Designing an antibody against a DUF1659 protein

The surface this antibody covers is built around a largely hydrophobic helix, with loops at either end and a few strand residues alongside. It belongs to a DUF1659 domain-containing protein from Planococcaceae. The binder is an Fv, the paired variable domains of a heavy and a light chain. All structures and outcomes here are computed predictions, and none has been checked by experiment.

Target sequence: MAFSDFKNASIRCTYDNGLDANGKTKRKFKSYHNVKETAAAEGIFETAAILTNFGSKTLLDVEKQSAVTIYQ

Starting antibody: VH: EVQLVQSGAEVKKPGESLKISCKGSGYDFDFYPIGWVRQMPGKGLEWMGYILILFDLTRYSEKFKVQVTISADKSISTAYLQWSSLKASDTAMYYCARNILLPGYSITLAVWGQGTLVTVSS VL: DIVMTQTPLSLSVTPGQPASISCRSSQSLVSKNGYTYLHWYLQKPGQSPQLLIYEASNRASGVPDRFSGSGSGTDFTLKISRVEAEDVGVYYCMQGSPSSLTFGQGTKVEIK

The predicted pose of the binder on its target:
């Protein structure tokens, strides 16, 4: 029988980073670590919005990425 | 109800270290930035910096960014302001303040702690 | 940094009379999404500051309607329609850009 326990969570913000020298779309990622397992989507989005509303890049996506430890 | 309770007044000598605290209660501590504001005796308000607690990300005023450290401990709902080596010119009242979330996503210092008086003298 | 300039720096008012405080910023305080990031605070004698007006013209909870804010762009005004004894203290404007916050110098309001 196997079990899983929460290990950690992080938030990844994805930004439109323009075009590269060959005209291909670039993305920029920014990650924030040590987020609580229980962090709610509304608080995550509002915090990301504070950071980006006054910046130059367009925010494309906000993800909560969680890891678990699998063991027996 | 939302409250910020700061640690008590401090009397220190130049060269000593100091860490003062700001404990939040009555709300989800992680979701709201905490800012620190200095008021020198008889002077106006100066923003020192803030921490986006959810992301553990600090922003400092250019004036203060090498002079102090801002941090938080989410597990006890507490933010900190810390000096490694105090100067007499650090004598001031220090306030913490919590942001209110607005549709414009600006920083708005809406809920204030009672202040911590720090006196640094020989 | 955005410089915030308040005038006057001191104001002596007869009770019941109006008062007006000006705040000017070195650049526009309208964000990309159209919101004005100018806020007003009052620090009563011996107390912590308190929020009065947010986003130029919105009264914070519990603030009497004799306080009003107006202005846009770089020029802002806080008005007190009838000054009361409890209104004494130092009034500050502040711009709330997440990159760098700045306060005005403060305007001390006293009763004559």
């Amino acid at each position: 029988m196997a079990f899983s326990d929460f290990k950690n969570a992080s938030i990844r913000c994805t930004y439109d980073n323009g075009l590269d020298a060959n005209g291909k779309t670039k993305r920029k990622f920014k990650s924030y670590h040590n987020v609580k397992e229980t962090a709610a989507a509304e608080g995550i989005f509002e915090t990301a919005a504070i950071l980006t509303n006054f910046g130059s890049k367009t925010l494309l996506d906000v993800e909560k990425q969680s890891a678990v430890t699998i063991y027996q | 109800e939302v409250q910020l309770v700061q640690s008590g007044a401090e009397v220190k000598k130049p060269g000593e270290s100091l860490k003062i605290s700001c404990k939040g209660s009555g709300y989800d501590f992680d979701f709201y930035p905490i800012g620190w504001v200095r008021q020198m005796p008889g002077k106006g308000l100066e923003w020192m910096g803030y921490i986006l607690i959810l992301f553990d990300l600090t922003r400092y005023s250019e004036k203060f960014k090498v002079q102090v450290t801002i941090s938080a401990d989410k597990s006890i709902s507490t933010a900190y302001l810390q000096w490694s080596s105090l100067k007499a010119s650090d004598t001031a009242m220090y306030y913490c303040a919590r942001n209110i979330l607005l549709p414009g996503y600006s920083i708005t210092l809406a809920v204030w702690g009672q202040g911590t008086l720090v006196t640094v003298s020989s | 940094d955005i410089v915030m300039t308040q005038t006057p720096l001191s104001l002596s008012v007869t009770p019941g009379q109006p008062a007006s405080i000006s705040c000017r910023s070195s650049q526009s305080l309208v964000s990309k999404n159209g919101y004005t990031y100018l806020h007003w605070y009052l620090q009563k004698p011996g107390q912590s500051p308190q929020l009065l007006i947010y986003e130029a013209s919105n009264r914070a909870s519990g603030v009497p309607d004799r306080f009003s804010g107006s202005g846009s762009g770089t020029d802002f005004t806080l008005k007190i329609s009838r000054v009361e004894a409890e209104d004494v203290g130092v009034y500050y404007c502040m711009q709330g850009s997440p990159s760098s916050l700045t306060f005005g110098q403060g305007t001390k309001v006293e009763i004559k």

Residues are numbered sequentially along each chain, not by an antibody scheme, and antibody residues are marked heavy or light. At the start, the heavy chain's binding loops (CDRs) lie along the target helix, G43 to T52, while the light chain and part of CDR-H3 gather around target N53 and F54 just beyond it. Each mutant is made from, and compared with, the working design, meaning the best one so far.

1. Does heavy L54T make this binder stickier to the target? Prediction: No, less sticky. Heavy L54, in CDR-H2, rests against target I44 and T47 on the helix. Threonine is shorter and more polar, so it probably covers this patch less well. The mutant cannot be placed reliably on the target, leaving its new contacts unknown, and leucine stays.

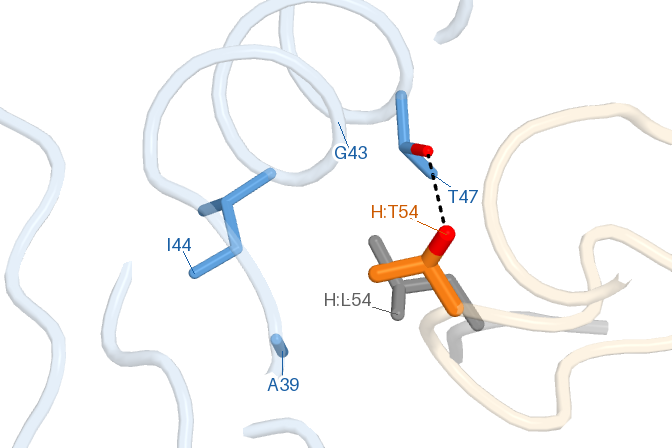
Heavy L54T beside target A39, G43, I44 and T47, with the old side chain in gray, the new one in orange and target residues in blue. Here and below, any dashes link polar atoms that lie close in one sampled model; some don't hold up in repeat predictions, and the text doesn't count them.

2. With light Y37L, is binding to the target tightened or loosened? Prediction: Loosened a great deal, by the look of it. Light Y37, in CDR-L1, lies against target F54, and with leucine there the model finds no trustworthy arrangement of the complex. Leucine is hydrophobic too, which suggests that the reach or flat ring of tyrosine matters for meeting the target's phenylalanine.

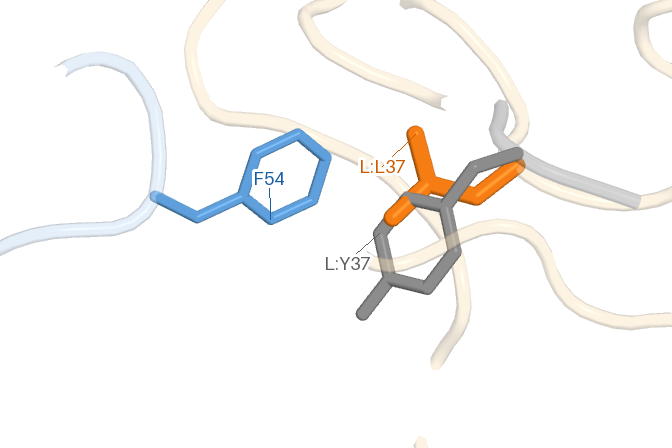
Light Y37L near target F54, with the mutant laid onto the earlier design's pose.

3. Is heavy Y105R harmful or helpful? Prediction: Harmful, apparently. Heavy Y105, in CDR-H3, spreads across target A49, I50 and N53. Arginine trades that broad ring for a flexible, charged chain, likely a poorer match for a mostly nonpolar surface. How this mutant would sit is uncertain, and the starting antibody remains the working design.

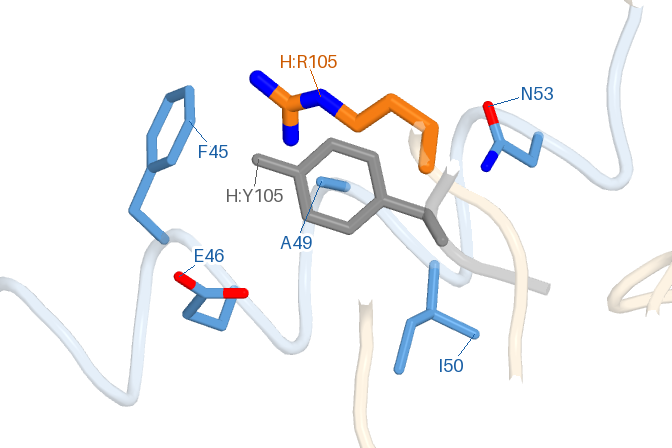
Heavy Y105R with target F45, E46, A49, I50 and N53.

4. True or false: heavy L57V would boost the binder's affinity for the target. Prediction: True, computed affinity goes up. Leucine at this CDR-H2 position touches target L51, whereas valine meets target Y32 on a strand. Nearby, heavy L52 gains contact with target I50. The smaller side chain may let the loop settle more snugly against helix and strand. Heavy L57V joins the working design.

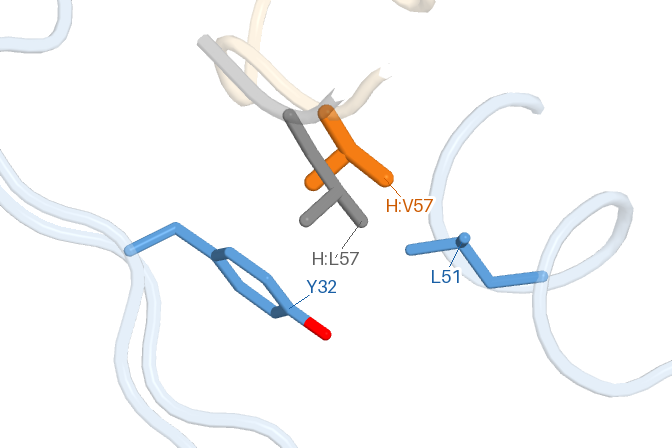
Heavy L57V with target Y32 and L51.

5. Does the heavy Y105R + light Y37L mutant bind the target less or more avidly than the working design? Prediction: Far less avidly. In the working design, heavy Y105 covers target E46, A49, I50 and N53, and light Y37 meets target F54. Without these rings, no dependable binding geometry emerges. Each mutation was unfavorable alone, and pairing them in the presence of heavy V57 brings no rescue.

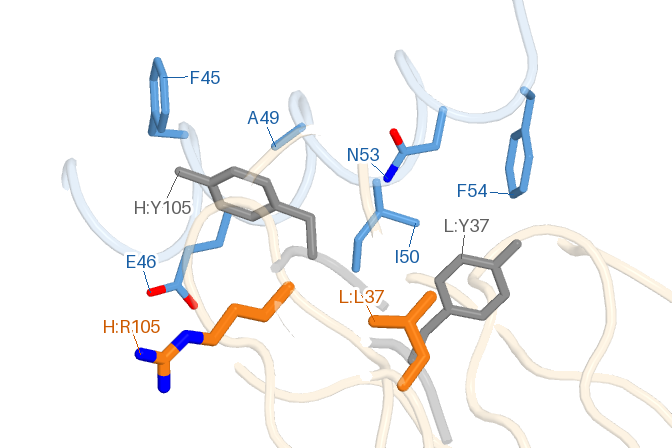
Heavy Y105R + light Y37L with target F45, E46, A49, I50, N53 and F54.

6. Following heavy L101R + light P98L, how does the binder compare with the working design? Prediction: It binds worse. Heavy L101, in CDR-H3, touches target E46; arginine forms a salt bridge to it and also reaches target E42. But light P98, in CDR-L3, sits against target I50 and F54, while leucine only grazes target N53 and F54. Heavy Y50 and V57 pick up target F54 and L51 respectively, yet heavy G104 loses its backbone hydrogen bond to target N53, and heavy Y105 leaves target I50 and N53. The losses seem to outweigh the new charge pair, though neither mutation can be blamed alone.

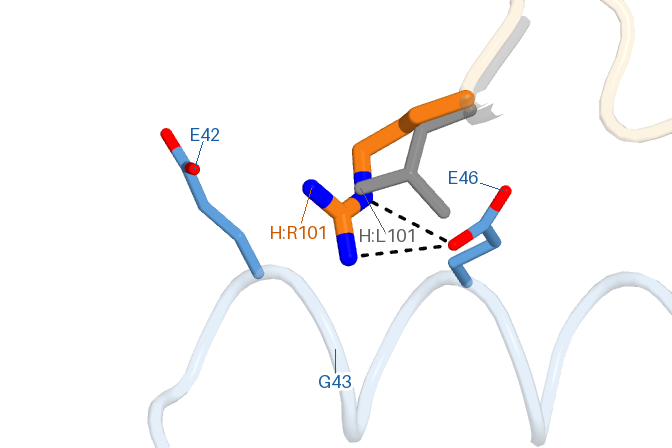
Heavy L101R with target E42, G43 and E46.

7. Does heavy P33M + Y105H make this binder stickier to the target? Prediction: No, less sticky. Heavy P33, in CDR-H1, just brushes target I50, and methionine finds no lasting contact. Histidine at heavy 105 keeps target A49, meets F45 and hydrogen bonds to E46, but gives up target I50 and N53. The heavy G104 hydrogen bond to target N53 also goes, as does the light S97 contact with target F54. Together, the mutations appear to weaken the hold on the end of the helix.

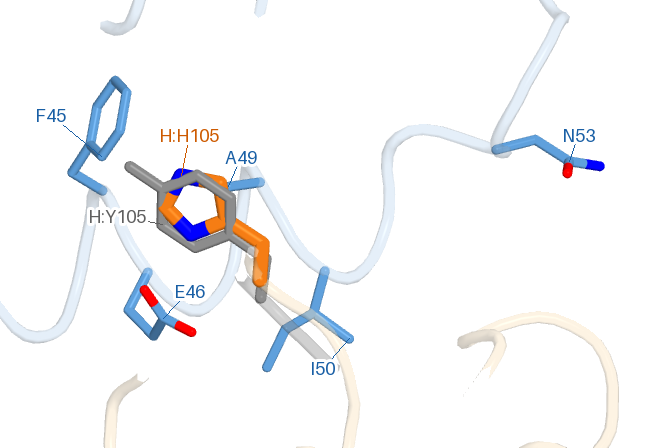
Heavy Y105H with target F45, E46, A49, I50 and N53.

8. With light N33H, is binding to the target tightened or loosened? Prediction: Loosened, by the look of it. Light N33, in CDR-L1, makes only glancing contact with target N53 in the working design, and histidine does the same. Elsewhere, light S31 loses target F54 while heavy V57 gains target L51. The bulkier ring may nudge its loop, but the contacts do not clearly explain the result.

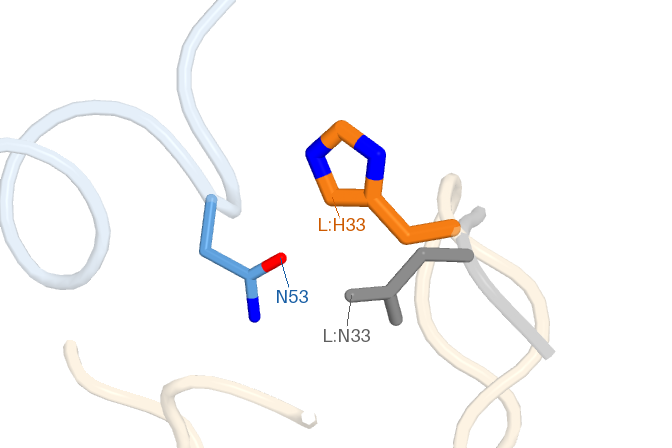
Light N33H beside target N53.

9. Is light S31F + P98L harmful or helpful? Prediction: Harmful, apparently. Light S31, in CDR-L1, and light P98 both lie against target F54. The new phenylalanine finds no steady partner, and the leucine loses target I50 and only skims F54. Light Y37 also parts from target F54, and light K32 loses its hydrogen bond to the backbone of target G55. New contacts, including heavy R59 against target F54, do not seem to compensate. The larger side chains plausibly crowd the pocket around that ring.

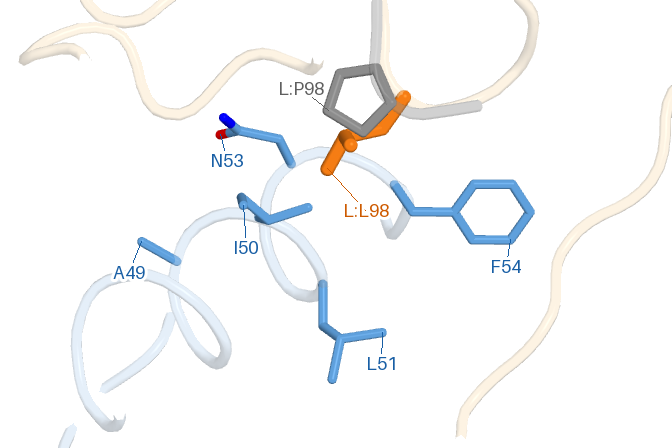
Light P98L with target A49, I50, L51, N53 and F54.

10. True or false: light S31G would boost the binder's affinity for the target. Prediction: False; modelled affinity goes down. Glycine has no side chain to replace serine's contact with target F54. Light Y37 and S97 lose that ring too, while heavy R59 and light S99 meet it instead. Small as it is, the serine may help keep the pocket in shape, where glycine allows the loop more freedom.

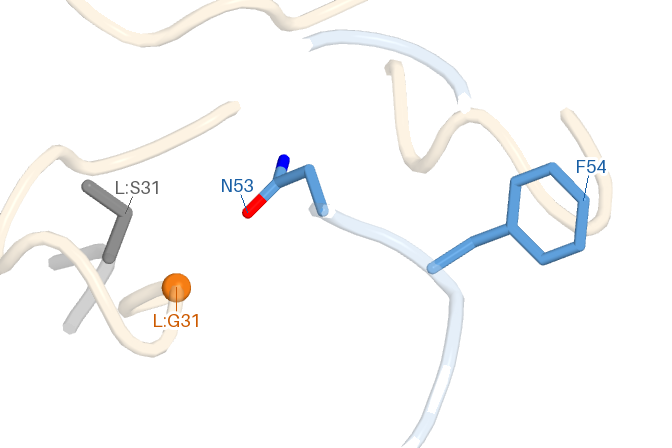
Light S31G with target N53 and F54.

11. Does the heavy L52V + G104Y mutant bind the target less or more avidly than the working design? Prediction: Much less avidly. Heavy L52, in CDR-H2, covers target T47, I50 and L51, and the backbone of heavy G104, in CDR-H3, hydrogen bonds to target N53. The mutant's placement is too uncertain to read new contacts. Valine might leave a gap over the helix, or tyrosine might strain a turn that needs glycine; this pair cannot separate the two.

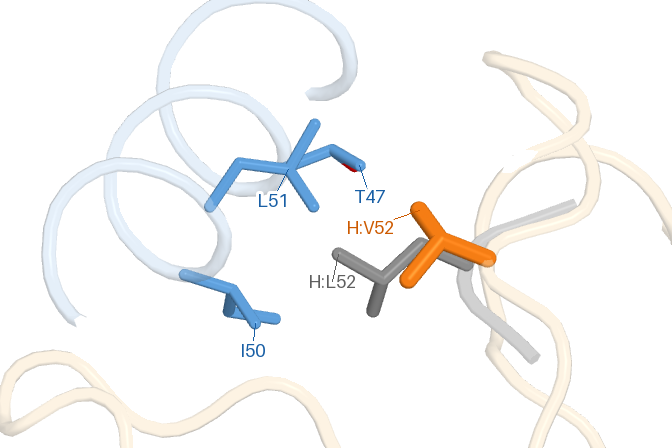
Heavy L52V with target T47, I50 and L51.

12. Following heavy D30N + F31L, how does the binder compare with the working design? Prediction: It binds far worse. In CDR-H1, heavy D30 forms a salt bridge with target K36, and heavy F31 leans on target A39, A40 and G43. Neutral asparagine cannot keep that charge pair, which is a plausible cause. However, the leucine arrives with it, and there is no reliable model of the mutant complex to settle the matter.

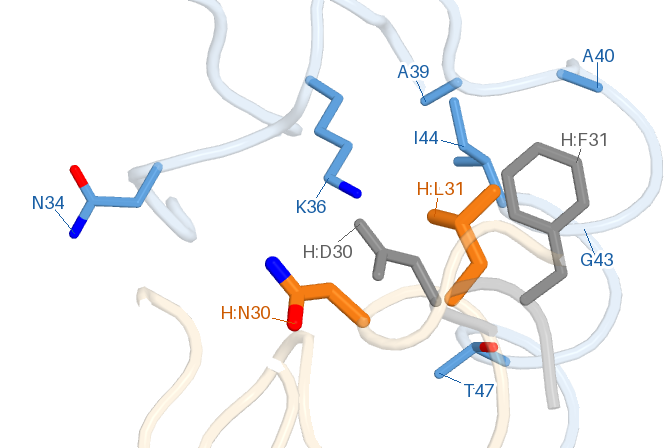
Heavy D30N + F31L with target N34, K36, A39, A40, G43, I44 and T47.

13. Does heavy L101R + Y105R make this binder stickier to the target? Prediction: No, far less sticky. Where leucine simply touches target E46, arginine at heavy 101 makes salt bridges to target E42 and E46. Arginine at heavy 105, though, keeps none of tyrosine's contacts with target E46, A49, I50 and N53. Light S31, Y37 and S97 all come away from target F54, which heavy R59 now touches. Added charge pairs again seem a poor trade for close packing.

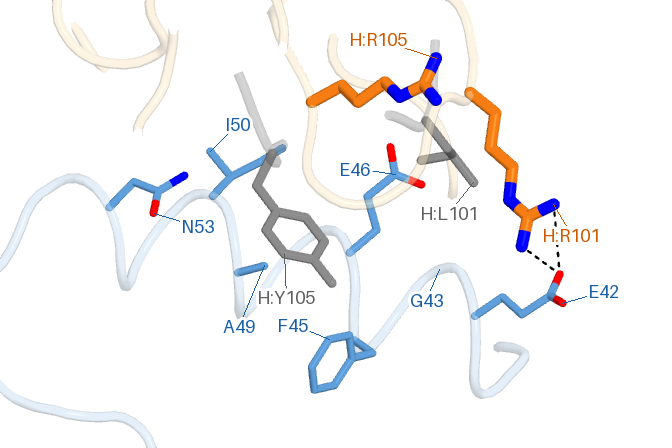
Heavy L101R + Y105R with target E42, G43, F45, E46, A49, I50 and N53.

14. With heavy F31P + L101H, is binding to the target tightened or loosened? Prediction: Tightened a great deal, by the look of it. Proline at heavy 31 keeps target G43 but gives up phenylalanine's contacts with target A39 and A40. Histidine at heavy 101 lies against target E46, as leucine does, and heavy L54 loses target G43. These contacts do not explain the gain. Proline may stiffen CDR-H1, and polar histidine may suit an acidic neighbor, but neither is tried alone. Both join heavy V57 in the working design.

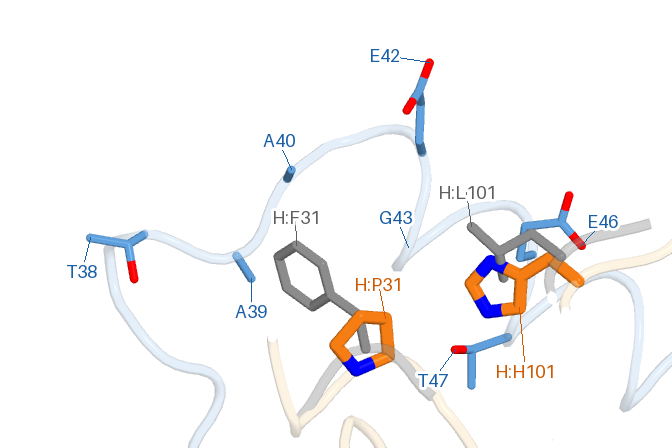
Heavy F31P + L101H with target T38, A39, A40, E42, G43, E46 and T47.

15. Is heavy F55I + S106A harmful or helpful? Prediction: Very harmful, apparently. Heavy F55, in CDR-H2, spans target I11 and Y32 on the strands and I44, T47, A48 and L51 on the helix. Isoleucine keeps only target Y32, T47 and L51. In CDR-H3, alanine loses the contact heavy S106 makes with target F54. Heavy H101 gains a hydrogen bond to target E46, but thinner packing at one or both sites probably costs more. The working design stays as it is.

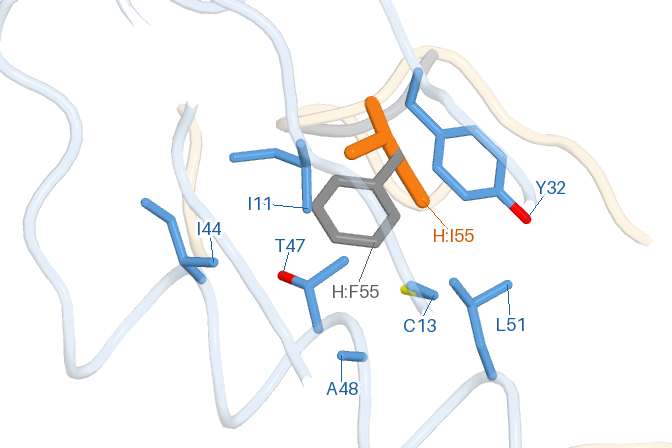
Heavy F55I with target I11, C13, Y32, I44, T47, A48 and L51.

The best design overall carries heavy F31P + L57V + L101H with an unchanged light chain, and it is predicted to bind far better than the starting antibody.

Final antibody: VH: EVQLVQSGAEVKKPGESLKISCKGSGYDFDPYPIGWVRQMPGKGLEWMGYILILFDVTRYSEKFKVQVTISADKSISTAYLQWSSLKASDTAMYYCARNIHLPGYSITLAVWGQGTLVTVSS VL: DIVMTQTPLSLSVTPGQPASISCRSSQSLVSKNGYTYLHWYLQKPGQSPQLLIYEASNRASGVPDRFSGSGSGTDFTLKISRVEAEDVGVYYCMQGSPSSLTFGQGTKVEIK

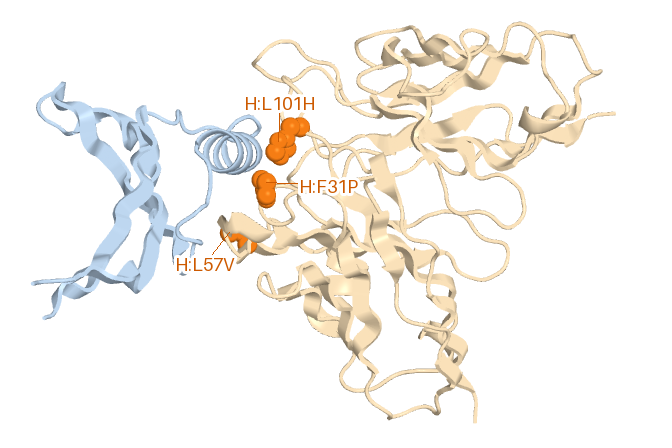
The whole final complex, with the target in pale blue, the antibody in pale orange and the side chains that differ from the start as orange spheres.

What does this target want from a binder? The predictions favor close hydrophobic cover of its helix: leucines at heavy 52 and 54, phenylalanine at heavy 55 reaching across to the strands, and tyrosine at heavy 105. At heavy 57, beside target Y32, valine does better than leucine. Around target F54, they favor the ring of light Y37 among small side chains at light S31, S97 and P98 and heavy S106. Single mutations support the choices at heavy 54, 57 and 105 and light 31, 33 and 37; the rest depend on paired mutations or modelled contacts.

At the polar edges, the favored design keeps heavy D30 paired with target K36, heavy G104 and light N33 hydrogen bonded to target N53, and light K32 bonded to the backbone of target G55. Proline at heavy 31 and histidine at heavy 101 are favored as a pair. The predictions argue against removing the rings at heavy 55, heavy 105 or light 37, against crowding or loosening the pocket for target F54, and against gaining arginine salt bridges at the expense of packing.